Student: The site on LAMTOR5, a Ragulator subunit, mixes leucines and valines with polar side chains across a helix and a neighbouring strand. How does a nanobody cover the greasy parts while leaving the polar groups satisfied?

The target sequence is: MESALEEHLDETMKNPAVVGVLCTDQQGHTLGCRGSLTDDQGGVVSVLAQQAAALCKDPTDTPTVVLESDTGNVLVRRHGTITVAVHKIAS

The starting nanobody is: QVQLQESGGGLVQPGGSLRLSCAASGYPDDNAIMNWVRQAPGEGREWVSGISVPHGLKYYADSVKGRFTIARDNVKNTLYLLMDSLKSDDTAVYYCARVDLTYDGQISEIYWGQGTQVTVSS

The predicted pose of the binder on its target:
């Protein structure tokens, strides 16, 4: 339900190291976002997670993809049909 | 036609370092991702790292972040993986892989090299 997703996004943002969160569907359409991550980034994070998973033998083994940036790391992981990206600053 | 050739594997002690190379030919420099993928004995393939082409965005599996560095030399058309702080569970055959993307972000083709063996043993 939308309220459960919104609560999860809000809970994720309570961690002081987290400055952004983004959730997408399988096509990269944004389901919700907060902070430093915006809905126009859904396509990129979805593609990165999708291509990494396609290179693994076991389709249920979904890697955590880490993008390094000047402002910290963006951690991207698939959870079933949803892709979640979390922007964490270096602590 | 796309051709990928890995080199640089070998035997190294825990804590050691290696640099892998992947010479690439036969493709335009367009919308793609160049990757390192590894396969330990008796295991499935594990994605290690990728770099986008032409933009150069680098990303890593959580298991190697901070220890491995991916790089690409645009002039030589060569992909590198710099591996530091190697552990015994890094032992695997390492493959270079190119994933071609359509403009809407769909995978259109995947190309694989033949692999290079990395063994981390005390």

Tutor: Every structure and binding effect here is computed, so however reasonable it sounds, none is a measurement. Numbering runs sequentially along each chain, without an antibody scheme. At the start, the binder's Val37, Val99, Ile110 and Trp112 gather around target Leu55 on the helix. Binder Asn35 hydrogen-bonds to target Gln51, and the backbone of binder Tyr60 pairs with target Val66 on the strand.

Student: Can I order L57M with Y59Q without worrying about losing binding?

Tutor: No, predicted binding drops sharply. In the binder's CDR2, Leu57 rests on target Leu67, while Tyr59 covers target Leu48, Val65 and Leu67. The mutant cannot be placed reliably. Polar glutamine may suit that greasy patch poorly, though the flexible methionine could share the blame. The start remains the running best.

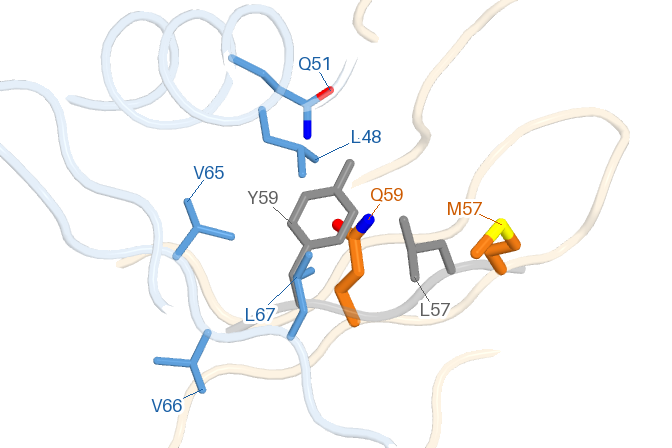
Y59Q and L57M are shown with old side chains gray, new ones orange, and target residues, including Leu48, Val65 and Leu67, blue. Throughout, dashed lines are the polar contacts of just the one model drawn; the description keeps to bonds found in a majority of the models.

Student: In which direction do S52Y and Y59I push binding?

Tutor: Upward, in the prediction, and both CDR2 changes carry forward. Binder Ile59 meets the same target Leu48, Val65 and Leu67 as the tyrosine, while binder position 52 has no stable contact before or after. A compact aliphatic side chain may fit this patch better, but neither change is tested alone.

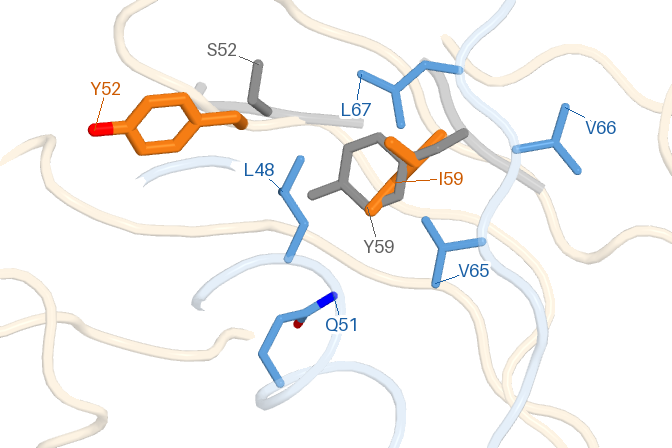
Y59I and S52Y are shown with target Leu48, Val65 and Leu67.

Student: Does D29S with I59Y help or hurt?

Tutor: It hurts predicted binding, so the running best stands. Binder position 29, in CDR1, makes no lasting contact either way. The restored Tyr59 keeps the hydrophobic contacts and adds a hydrogen bond to target Gln51, so an extra hydrogen bond need not mean a better design.

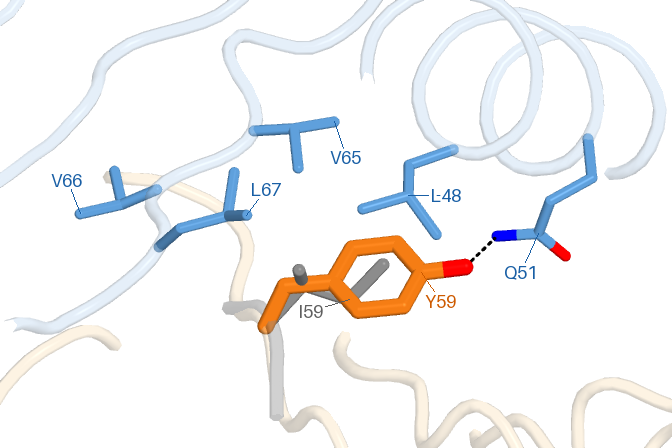
I59Y is shown with target Leu48, Gln51, Val65 and Leu67.

Student: Can I order H55R without risking binding?

Tutor: Yes, binding is predicted to improve, and the change is kept. In CDR2, His55 has no stable contact, and Arg55 only grazes target Val44. Elsewhere, binder Tyr52 now settles against target Leu48, and binder Arg45 against target Cys56. The benefit may be indirect, since the arginine's own contact explains little.

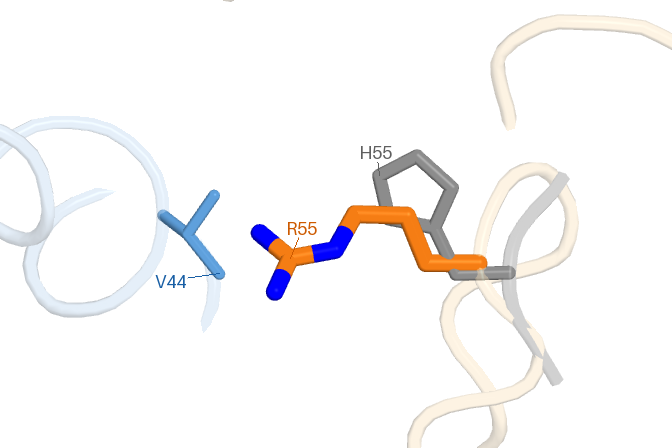
H55R is shown with target Val44.

Student: Which way do N35S and Y52L push binding?

Tutor: Steeply downward, by prediction, so neither is kept. Binder Asn35, in CDR1, hydrogen-bonds to target Gln51 and touches target Leu55, while binder Tyr52 lies on target Leu48. No dependable pose emerges for the mutant. Serine may be too short to preserve the hydrogen bond, although losing the aromatic ring could also matter.

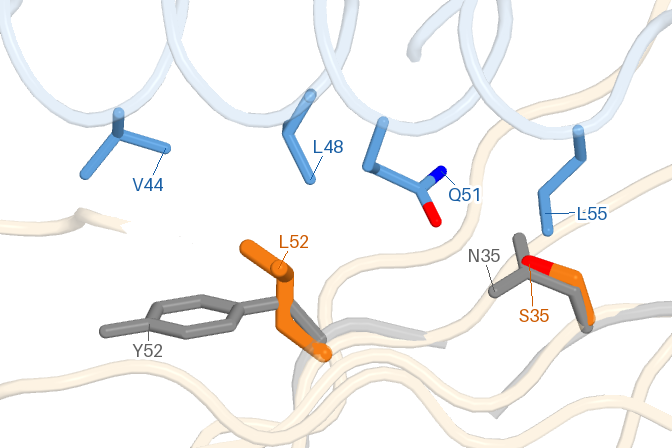
N35S and Y52L are overlaid on the earlier design's pose, with target Val44, Leu48, Gln51 and Leu55.

Student: Do D100E, G105L and S108D help or hurt?

Tutor: They help predicted binding, and all three CDR3 changes enter the running best. Where Gly105 only brushes target Val47, Leu105 lies across the helix at target Gly43, Val44 and Val47. Binder Tyr52 also gains contact with Val44. Binder positions 100 and 108 have no steady partners before or after, so burying more greasy surface with leucine is the likeliest explanation, though unproven.

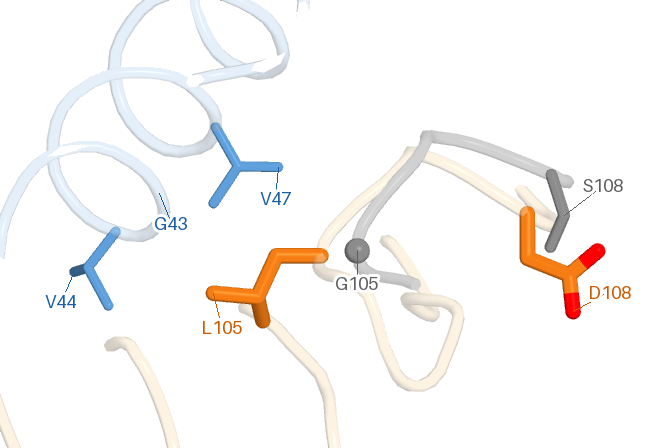
G105L and S108D are shown with target Gly43, Val44 and Val47.

Student: Can I order Y52L, L57I and L105G without losing binding?

Tutor: No, binding is expected to drop, and the running best is unchanged. Binder Ile57 keeps leucine's contact with target Leu67, but Leu52 only skims target Val44, and Gly105 trades the broad helix contact for a faint touch on target Val47. Binder Lys58 also loses its backbone bond to target Glu68. Thinner coverage of the helix plausibly contributes.

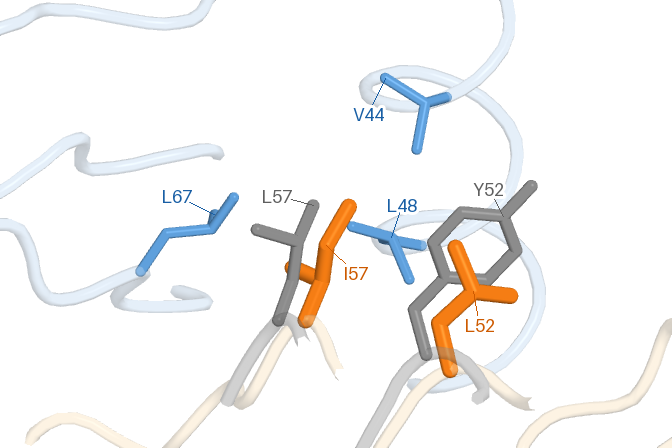
L57I and Y52L are shown with target Val44, Leu48 and Leu67.

Student: In which direction does I110R push binding?

Tutor: Far downward, in the prediction, so Ile110 stays. This CDR3 residue belongs to the hydrophobic cluster around target Leu55, and with arginine there the complex has no trustworthy pose. As the only change, it carries the blame, probably because a long, charged side chain is costly to bury against leucine.

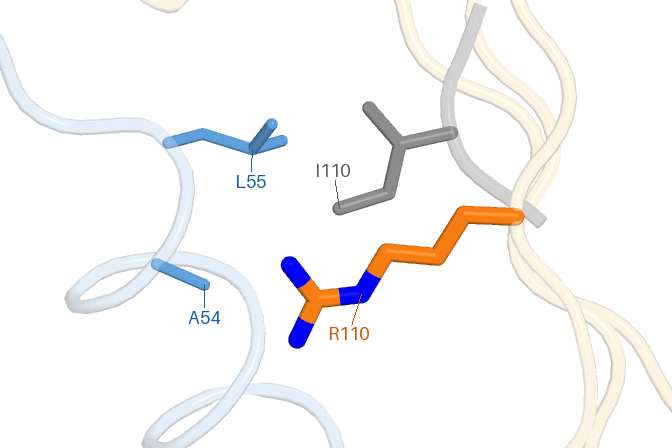
I110R is shown with target Ala54 and Leu55.

Student: Do I33N, V99L and I110L help or hurt?

Tutor: They hurt predicted binding badly and are dropped. Binder Ile33, in CDR1, contacts target Leu48 and Gln51. In CDR3, Val99 meets target Gln51 and Leu55, and Ile110 also meets that leucine. The mutant's placement is uncertain. Asparagine may remove useful nonpolar surface, or the new leucines may fit poorly despite being hydrophobic.

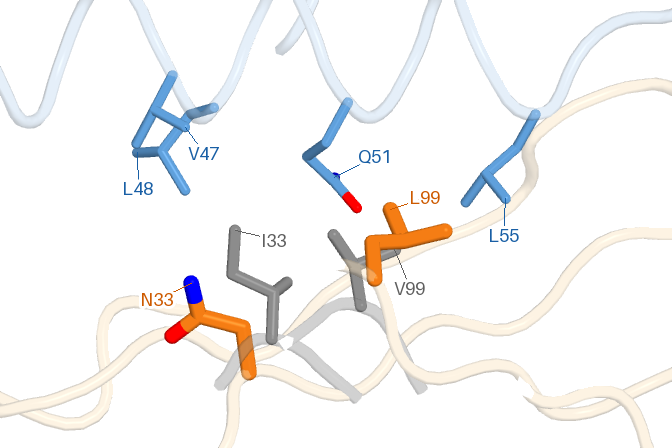
I33N and V99L are overlaid on the earlier design's pose, with target Leu48, Gln51 and Leu55.

Student: Can I order I33Q with L105V and count on keeping binding?

Tutor: No, a large loss is predicted, so neither carries forward. Binder Ile33 and Leu105 both lean on the target helix, the first at Leu48 and Gln51, the second at Gly43, Val44 and Val47. Making one polar and shortening the other could loosen that grip, but there is no reliable pose to confirm it.

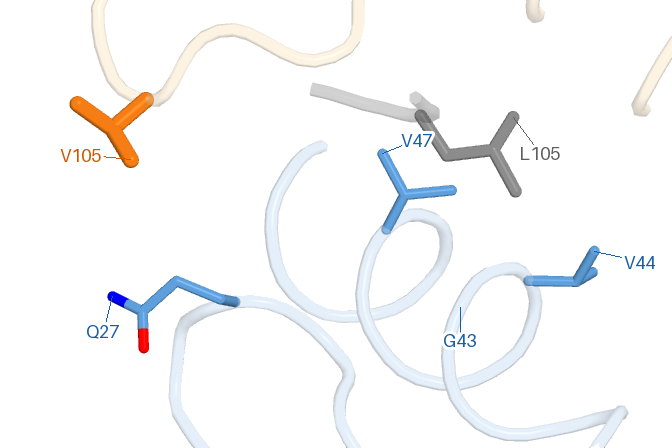
L105V is overlaid on the earlier design's pose, with target Gln27, Gly43, Val44 and Val47.

Student: Where do Y52L and I59Y push binding?

Tutor: Strongly downward, as modelled, and the running best holds. Binder Leu52 lets go of target Val44. Binder Tyr59 again hydrogen-bonds to target Gln51, but lacks isoleucine's contact with target Val66. Backbone bonds to target Lys57 and Glu68 disappear while one to target Thr64 appears, suggesting that the binder sits differently along the strand.

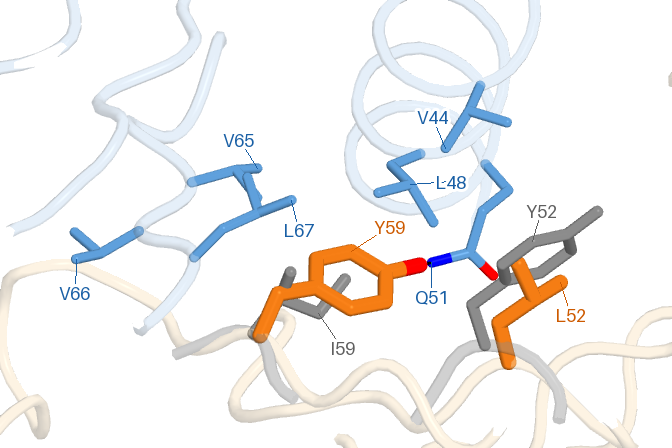
I59Y and Y52L are shown with target Val44, Gln51, Val66 and Leu67.

Student: Does I33L with K58V help or hurt?

Tutor: It hurts greatly in the prediction and is set aside. Binder Ile33 sits against target Leu48 and Gln51, and Lys58, in CDR2, pairs its backbone with target Glu68. The mutant finds no convincing pose. Valine can make the same backbone bond in principle, so branching at position 33 may matter, but the two effects cannot be separated.

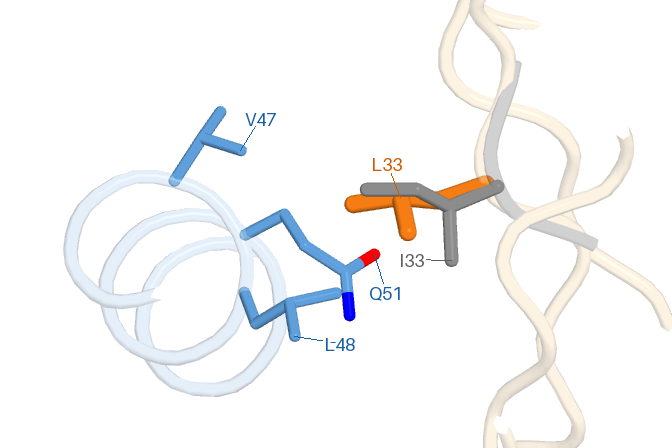
I33L is overlaid on the earlier design's pose, with target Val47, Leu48 and Gln51.

Student: Can I order Y52V, V99L and I110D without worrying about binding?

Tutor: No, computed binding falls steeply, and none is kept. Binder Tyr52 covers target Val44, while binder Val99 and Ile110 flank target Leu55. Their replacements cannot be located with confidence. Aspartate would bring a charge beside that leucine, as arginine would, though the other changes may add to the damage.

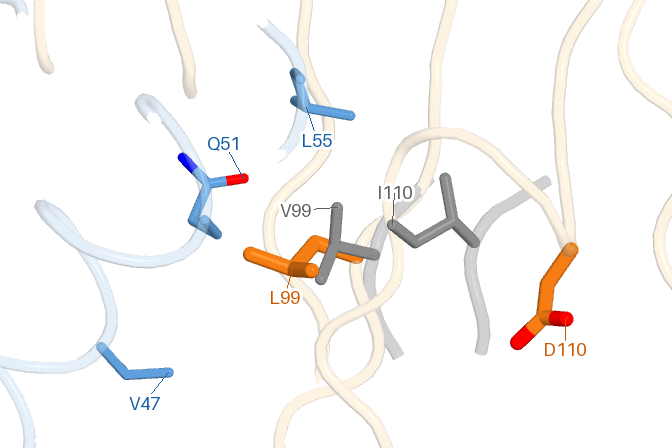
V99L and I110D are overlaid on the earlier design's pose, with target Val47, Gln51 and Leu55.

Student: In which direction do N35E, L57Y and I110W push binding?

Tutor: Sharply downward, by prediction, leaving the running best in place. Binder Asn35 bonds to target Gln51, Leu57 touches target Leu67, and Ile110 touches target Leu55. Every replacement is larger, and glutamate adds a charge. Crowding is a reasonable guess, but the mutant's pose is too uncertain to show it.

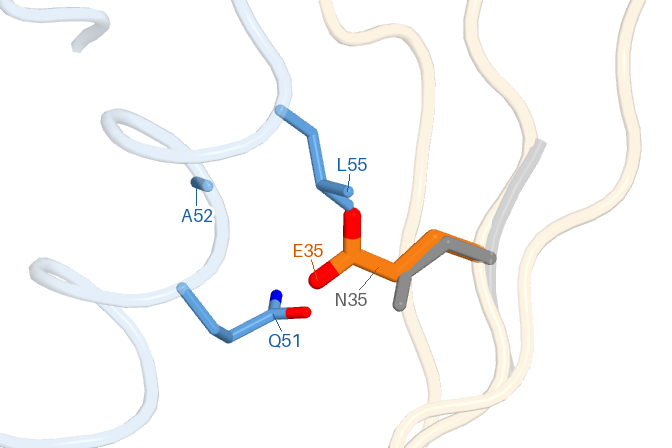
N35E is overlaid on the earlier design's pose, with target Gln51, Ala52 and Leu55.

Student: Do I59Y and L105G help or hurt?

Tutor: They hurt predicted binding severely, so both reversions are discarded. Binder Tyr59 regains the bond to target Gln51 but gives up target Val66. Binder Gly105 leaves target Gly43 and Val44 and scarcely reaches Val47. The added hydrogen bonding apparently cannot repay the lost packing.

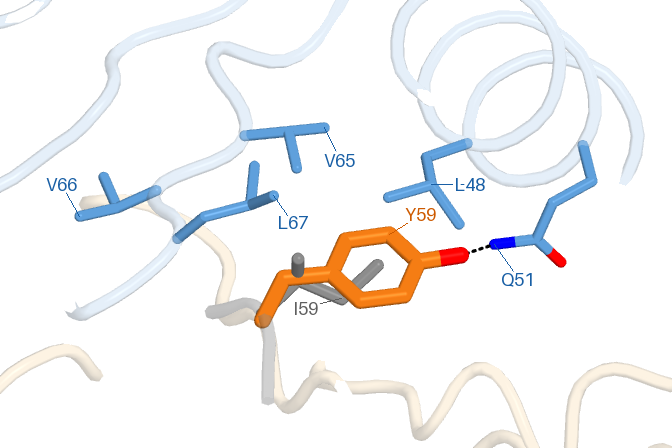
I59Y is shown with target Leu48, Gln51, Val65, Val66 and Leu67.

Student: Can I order Y52L with L105S without giving up binding?

Tutor: No, binding is predicted to fall, and neither is adopted. Binder Leu52 and Ser105 only brush target Val44 and Val47 respectively, where tyrosine and leucine make fuller contact. Backbone bonds to target Lys57 and Glu68 also go. Small, polar serine seems a poor cover for these valines.

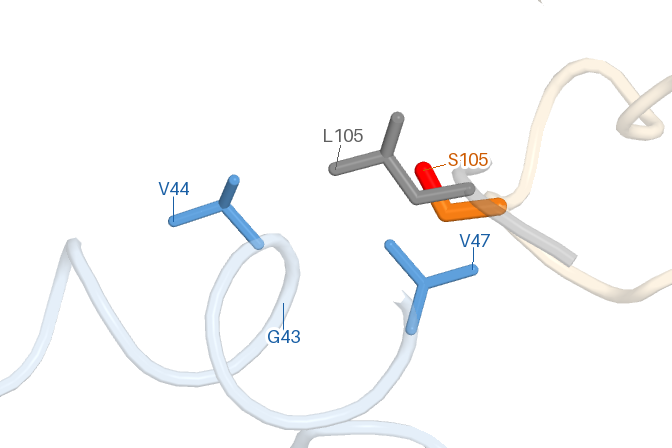
L105S is shown with target Gly43, Val44 and Val47.

Student: Which design comes out best overall?

Tutor: The one carrying S52Y, H55R, Y59I, D100E, G105L and S108D. It is predicted to bind far better than the start, with a confidently modelled interface.

Its sequence is: QVQLQESGGGLVQPGGSLRLSCAASGYPDDNAIMNWVRQAPGEGREWVSGIYVPRGLKIYADSVKGRFTIARDNVKNTLYLLMDSLKSDDTAVYYCARVELTYDLQIDEIYWGQGTQVTVSS

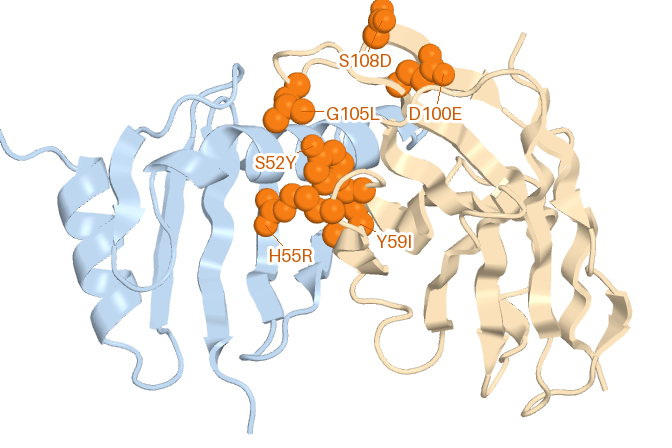
The whole final complex shows the target in pale blue and the binder in pale orange, with side chains that differ from the start as orange spheres.

Student: So what does this target want from a binder?

Tutor: The predictions favor closely fitted hydrophobic coverage. Target Leu55 is enclosed by binder Val37, Val99, Ile110 and Trp112. Further along the helix, binder Ile33 meets Leu48, while Tyr52 and Leu105 supply a ring and an aliphatic chain over target Val44. Compact Ile59 bridges helix and strand, with binder Leu57 on target Leu67. Polar groups get specific partners: binder Asn35 for target Gln51, and the backbones of binder Lys58 and Tyr60 for the strand edge. Arginine is favored over histidine at binder position 55, for unclear reasons.

The clearest thing to avoid is charge at binder position 110. With less certainty, because those changes come in groups, the predictions also disfavor tyrosine or glutamine at 59, smaller residues at 52 and 105, and replacing Ile33, Asn35 or Val99, even with close chemical relatives.